Biochemist: The target is an RWD domain-containing protein from Torulaspora globosa, possibly just one domain of it, and the binder is a 67-residue minibinder.

Target: MSEAAKNVPRKKLDGLQKGTQAKHVSGKQNKLRKRTKKKNNSVPPRTSQFNPEDAEQRDREINQCLHVLGNRSMKLFKKGTGVTSYGLNLDVKLPEKVAIKFILNVPHEYPRSPLQLQWRKSSSGDNLPREVTLQTIVRNFNYKARDMSLQRIPIVAQLNYLVYKAEDLATSGFKLIDRREREFFATFA

Starting binder: SADFNHSRSDFASLLRAKGYSAEQVREALDRLAAGEEDADPRSPLSRARRFLEFYFGPDFARYLDRD

Predicted complex (target, then binder):
């Protein structure tokens, strides 16, 4: 998303070309050779095609998270065919710190497929938020994670965002908050 | 029940994702660790501080000497 804010420059470039006398360029449109068929058939360079380098980076980022959080807060939960899942036990700010257990699903194709968060029910906990609140946090985090993953925000930073922004994530108006934040960063990027 | 025990490398990873070169990352983190500010909110230093505060919180600087 901030990719959109930060990489909006690409859109900005396209947008600027839009309003001009590009008409006299129509013929050049046909000779838009610079993008010839083959190499531009795949979506822009940012394409969702993985290479081994992306898988290595993903693994480094996961190891970074495991190191930063430690075994009590993050541990392997399940290795699936296309997704590896980690159990998380995080103290999120709502607005006081509350210990919440999550499942973090990391697609093998990350960042082409974004992180996906799930909430784990707990049978204990005196200060556990209501289920609807936890469901809202998860839904809004998954919405934001699409943007963060596309921008290649490090996974450790995405998890820290969950912890520090949980109160915002818990609101039904989160998409409006997120839009305002993106607009703010676009002003200063 | 966990606190993130962040290090300088976590912050470096974010700034690299935001387009800073390795040298720009080193310079920005050194200057932030030294407590420098730039009056221009659009400067690379000011933007780096803002990204780090956004994702890692306002007290991120306390971790800059961990590495």
């Amino acid at each position: 998303m901030s990719e959109a804010a930060k990489n909006v420059p690409r859109k900005k470039l396209d947008g600027l070309q839009k309003g001009t006398q590009a008409k006299h360029v129509s013929g050049k449109q046909n000779k838009l050779r610079k993008r010839t068929k083959k190499k531009n058939n795949s979506v822009p360079p940012r394409t969702s095609q993985f290479n081994p380098e992306d898988a290595e980076q993903r693994d480094r980022e996961i190891n970074q998270c495991l190191h930063v959080l430690g075994n009590r807060s993050m541990k392997l939960f399940k290795k699936g065919t296309g997704v590896t899942s980690y159990g998380l036990n995080l103290d999120v700010k709502l607005p006081e710190k509350v210990a919440i257990k999550f499942i973090l699903n990391v697609p093998h194709e990350y960042p082409r497929s974004p992180l996906q968060l799930q909430w784990r029910k707990s049978s204990s906990g005196d200060n556990l938020p209501r289920e609807v609140t936890l469901q809202t946090i998860v839904r809004n985090f998954n919405y934001k994670a699409r943007d963060m993953s596309l921008q290649r925000i490090p996974i450790v930073a995405q998890l820290n965002y969950l912890v520090y922004k949980a109160e915002d994530l818990a609101t039904s108006g989160f998409k409006l908050i997120d839009r305002r934040e993106r607009e703010f960063f676009a002003t200063f990027a | 029940s966990a606190d993130f025990n962040h290090s300088r490398s976590d912050f470096a990873s974010l700034l690299r994702a935001k387009g800073y070169s390795a040298e720009q990352v080193r310079e920005a983190l050194d200057r932030l660790a030294a407590g420098e500010e730039d009056a221009d909110p659009r400067s690379p230093l000011s933007r780096a501080r803002r990204f780090l505060e956004f994702y890692f919180g306002p007290d991120f600087a306390r971790y800059l000497d961990r590495d």

What does the site look like?

Structural biologist: It is mostly helical. Target V68, L69, L159 and V163 form a hydrophobic patch beside a strand carrying N89, L90 and D91. The surface continues past N160 to I153, A157 and Y161, and on to F185 and F188. Every structure and binding effect we discuss is inferred by computation, not observed.

Biochemist: Round 1 changes the binder from D to T at position 3 and N to K at position 5. What do the original residues do?

Structural biologist: Both lie in the N-terminal loop, where D3 forms a salt bridge with target K97 and N5 makes a backbone-to-backbone hydrogen bond with target V68. The variant ranks about the same, so the parent sequence, our best so far, stays. T3 only grazes V68 and K97, while K5 keeps the backbone bond. The salt bridge appears dispensable.

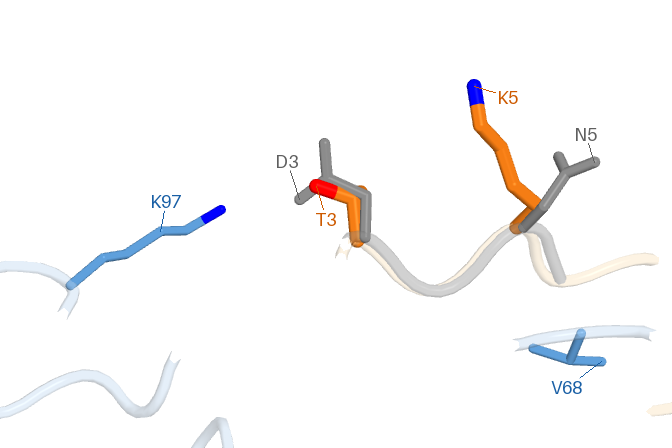
D to T at position 3 and N to K at position 5 near target V68 and K97, with old side chains gray, new ones orange and target residues blue. Throughout, dashed lines are the polar contacts of just the one model drawn; only those that persist from model to model count as bonds in the text.

Biochemist: What about Y to F at position 55 in round 2?

Structural biologist: Y55, in the binder's third helix, rests against target M148, I153, A157 and Y161, and its backbone hydrogen-bonds to N160. The variant underperforms in silico and is dropped. F55 keeps everything except M148, and binder R47 picks up target F188. Removing the hydroxyl may cost some packing in this particular pose.

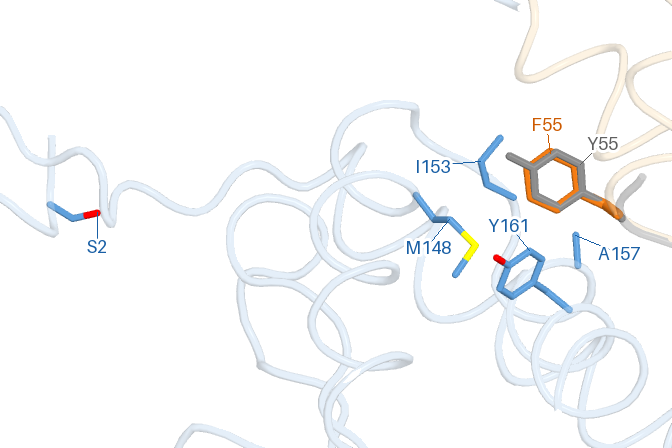
Y to F at position 55, with target M148, I153, A157 and Y161.

Biochemist: Round 3 pairs N to L at position 5 with F to A at position 54.

Structural biologist: N5 has its backbone bond to V68, and F54, in the third helix, lies against target Y161, K165, E181 and F185. This pair is predicted to destabilize the complex. L5 and A54 hardly reach the target. Binder R42 and R47 gain contact with F188, but R50 loses it, D10 leaves target V156, and Y55 loses its bond to N160. A methyl group probably cannot fill the ring's space, though either substitution could contribute.

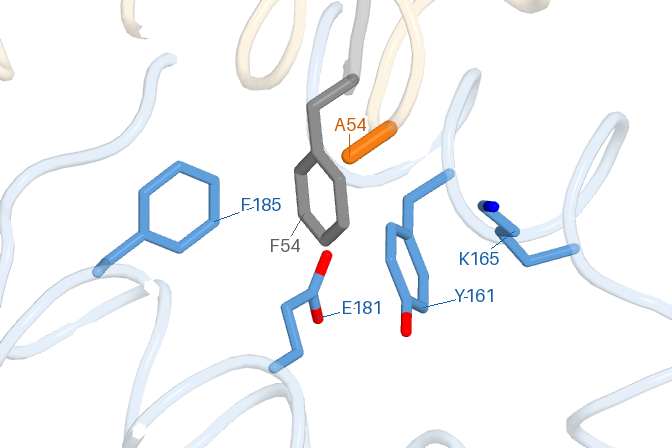
F to A at position 54, with target Y161, K165, E181 and F185.

Biochemist: And round 4, with D to R at position 3 and K to S at position 18?

Structural biologist: D3 pairs with K97, and K18, in the first helix, hydrogen-bonds to target Q151. The variant is predicted to bind more weakly, so we keep the parent sequence. R3 just brushes V68 and L69, S18 has no lasting contact, and D10 again leaves V156. Arginine may be unwelcome near the positive K97, or serine may be too short to reach Q151; we cannot separate the two.

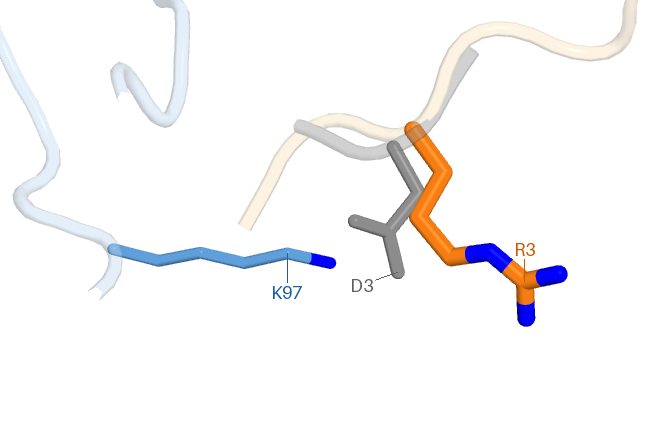
D to R at position 3, with target K97.

Biochemist: Round 5 has D to Q at position 3 and D to A at position 10.

Structural biologist: Besides the D3 salt bridge, that affects D10 in the first helix, which hydrogen-bonds to target Q64 and touches V156. Together the substitutions are expected to enhance affinity, and both enter the parent sequence. Q3 hydrogen-bonds to target S73 and the backbone of N89 and D91, and lies against L90. A10 keeps only faint contact with Q64 and V156. A longer, neutral amide that can both donate and accept hydrogen bonds plausibly suits the strand, but the credit belongs to the pair.

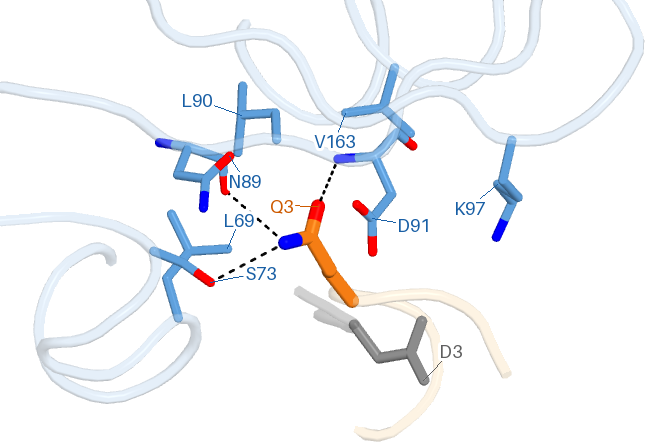
D to Q at position 3, with target S73, N89, L90, D91 and K97.

Biochemist: How does F to T at position 56 fare in round 6?

Structural biologist: F56, in the third helix, covers target A157 and N160. The variant ranks far worse and is discarded. No reliable binding pose emerges, so there are no new contacts to read. Presumably a small, polar, branched side chain cannot replace the ring's broad surface.

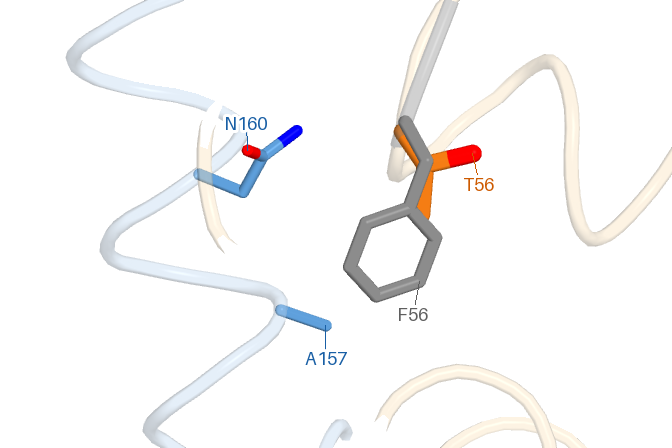
F to T at position 56, overlaid on the earlier pose, with target A157 and N160.

Biochemist: Round 7 brings Q to E at position 3 and Y to E at position 55.

Structural biologist: Q3 holds S73 and the target strand, while Y55 sits against I153, A157 and Y161 and bonds to N160. This combination is expected to reduce affinity sharply, and it is left behind. Again the binder has no dependable placement. E55 would put a charge on a largely nonpolar patch, and E3 would lack the amide's donor while sitting near the acidic target D91. Either could be responsible.

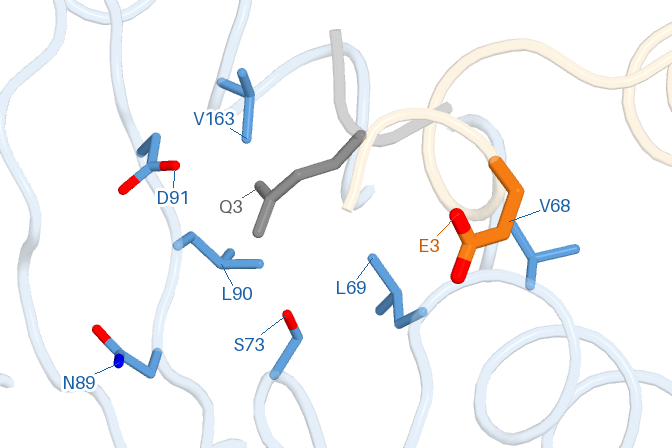
Q to E at position 3, overlaid on the earlier pose, with target S73, N89, L90 and D91.

Biochemist: In round 8 it is F to N at position 51.

Structural biologist: F51, in the third helix, touches target F185 in the starting design but has no consistent contact in the current parent sequence. The variant outperforms in silico and is carried forward. N51 only skims F185, while binder R42 gains a hydrogen bond to the backbone of target T187. The benefit may be indirect, with the smaller residue letting the nearby loop settle.

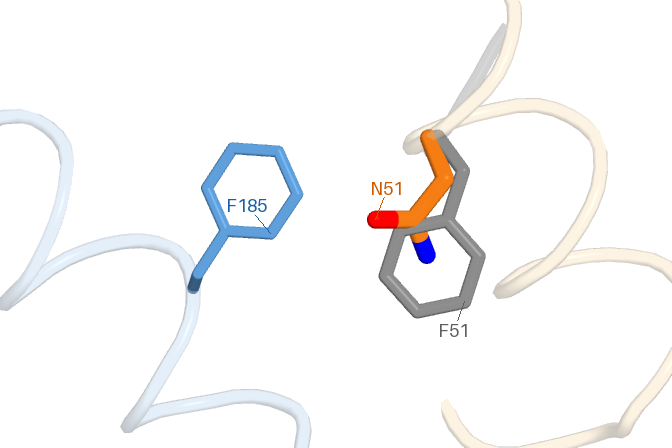
F to N at position 51, with target F185.

Biochemist: What happens with N to Q at position 5 in round 9?

Structural biologist: N5 still makes its backbone bond to V68. Predicted affinity is essentially unchanged, and N5 stays. The binder shifts, Q5 has no persistent contact, and binder H6 loses its hydrogen bond to N160, while binder F4 and A10 gain contact with V156. Those gains and losses may cancel.

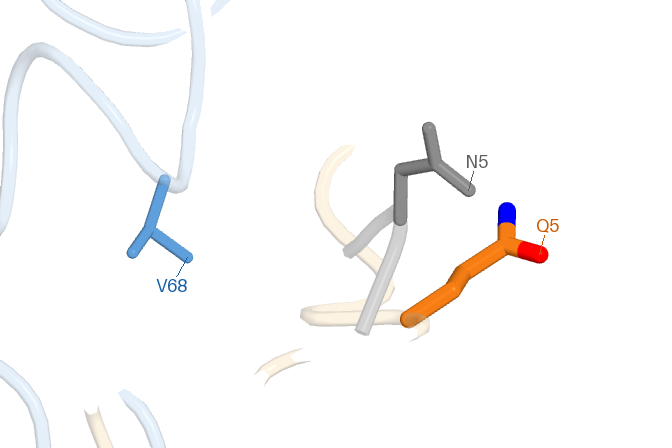
N to Q at position 5, with target V68.

Biochemist: Round 10 combines Q to E at position 24 with Y to F at position 55.

Structural biologist: Q24, in the second helix, has no regular target contact. Y55 touches M148, I153, A157 and Y161 and bonds to N160. The variant ranks level with the parent sequence and is not adopted. E24 makes no contact either. F55 loses M148 and the N160 bond, but binder R47 gains a hydrogen bond to the backbone of target A189, perhaps compensating.

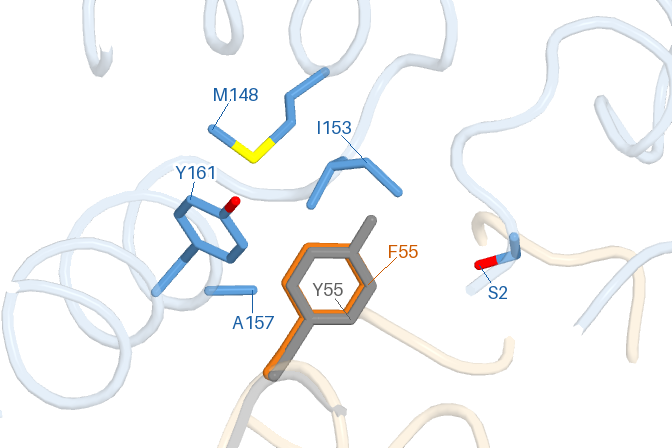
Y to F at position 55, with target M148, I153, A157 and Y161.

Biochemist: And Y to F at position 55 with D to Q at position 67, in round 11?

Structural biologist: Y55 starts with those same contacts, and D67, the binder's C-terminal residue, has none to speak of. The two designs perform alike in silico, so nothing is carried over. Q67 stays off the target, F55 again gives up M148 and N160, and R47 again reaches A189. Binder S13 also loses a hydrogen bond to target Q64. In this background the ring alone seems adequate.

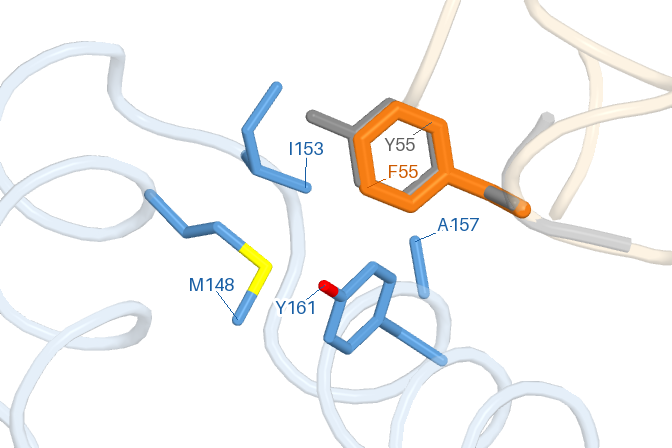
Y to F at position 55, beside target M148, I153, A157 and Y161.

Biochemist: Round 12 is G to I at position 57.

Structural biologist: G57 lies in the loop after the third helix, in slight contact with target Y164. The substitution is predicted to destabilize the complex severely, so glycine stays. The prediction gives no trustworthy pose. Glycine allows backbone angles that branched isoleucine resists, so the turn may be distorted, or there may simply be no room.

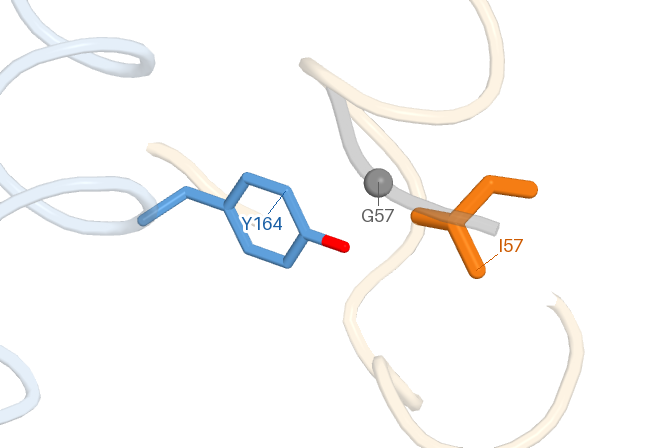
G to I at position 57, overlaid on the earlier pose, with target Y164.

Biochemist: What of round 13, H to P at position 6 and A to E at position 61?

Structural biologist: H6, in the N-terminal loop, leans on N160 and hydrogen-bonds to it. A61, in the fourth helix, has no stable contact. The ranking hardly moves, and the parent sequence stands. The binder shifts, P6 only lightly meets V68 and N160, E61 stays off the target, and N5 loses its bond to V68. The contacts do not explain why this costs so little.

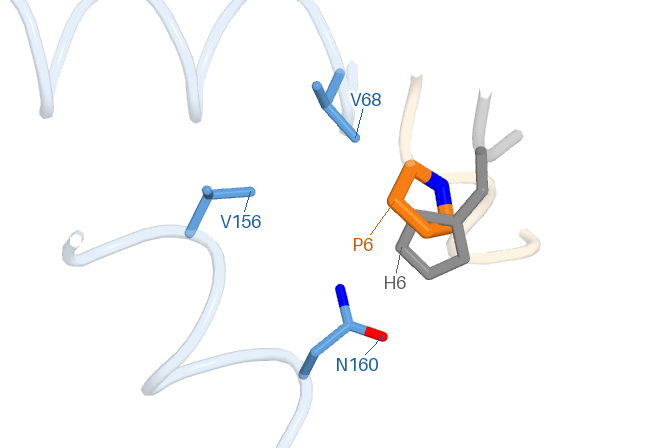
H to P at position 6, with target V68, V156 and N160.

Biochemist: Round 14 has F to L at position 11 and Q to E at position 24.

Structural biologist: Neither F11, in the first helix, nor Q24 has a sustained target contact. The variant is predicted to bind more tightly and becomes the parent sequence. The new residues also stay off the target, though H6 gains contact with V68. A subtle change in the binder's own packing is possible, but the contacts say little, and neither substitution appears alone.

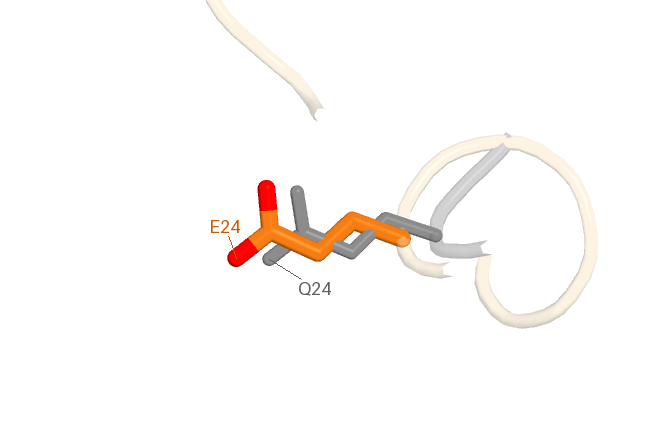
Q to E at position 24, with no target residue close enough to be drawn.

Biochemist: Round 15 applies Y to F at position 55 to that sequence.

Structural biologist: Y55 meets M148, I153, A157 and Y161, with its backbone bonded to N160. No appreciable change in affinity is expected, and tyrosine stays. F55 preserves all those contacts. The hydroxyl seems to matter in the starting background but little in later ones.

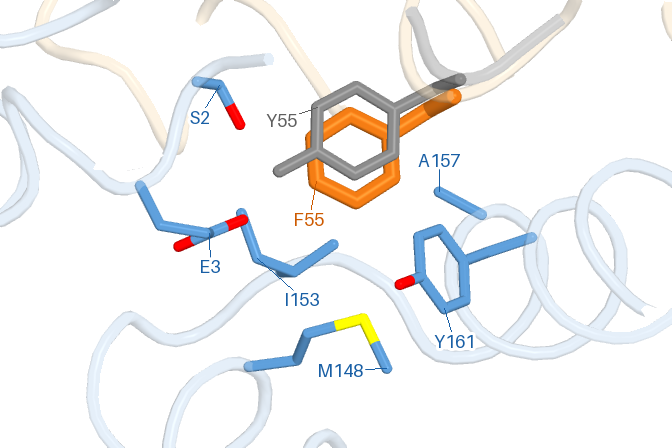
Y to F at position 55, shown with target M148, I153, A157 and Y161.

Biochemist: Which design is best overall?

Structural biologist: The one from round 14, carrying Q3, A10, L11, E24 and N51. It ranks far better than the start, and its interface is predicted with confidence.

Final binder: SAQFNHSRSALASLLRAKGYSAEEVREALDRLAAGEEDADPRSPLSRARRNLEFYFGPDFARYLDRD

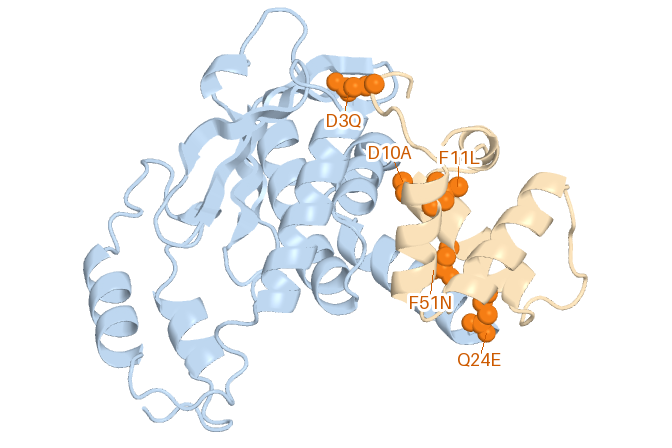
The final complex, with the target pale blue, the binder pale orange and side chains that differ from the start as orange spheres.

Biochemist: So what does this target want from a binder?

Structural biologist: The predictions favor two gripping regions. In the binder's N-terminal loop, a neutral amide at position 3 bonds to target S73 and the strand backbone, while F4, never varied here, covers V68, L69, L159 and V163. Positions 5 and 6 are more forgiving. In the third helix, aromatic rings at 54, 55 and 56 cover the target around I153, A157, N160 and Y161, followed by glycine at 57, while a small polar residue is preferred to phenylalanine at 51. Binder K18 reaches target Q151, and R42 and R50 lie against F188.

The predictions argue most directly against threonine at 56 and isoleucine at 57. From paired substitutions, they also caution against alanine at 54, serine at 18, glutamate at 55, and arginine or glutamate at 3.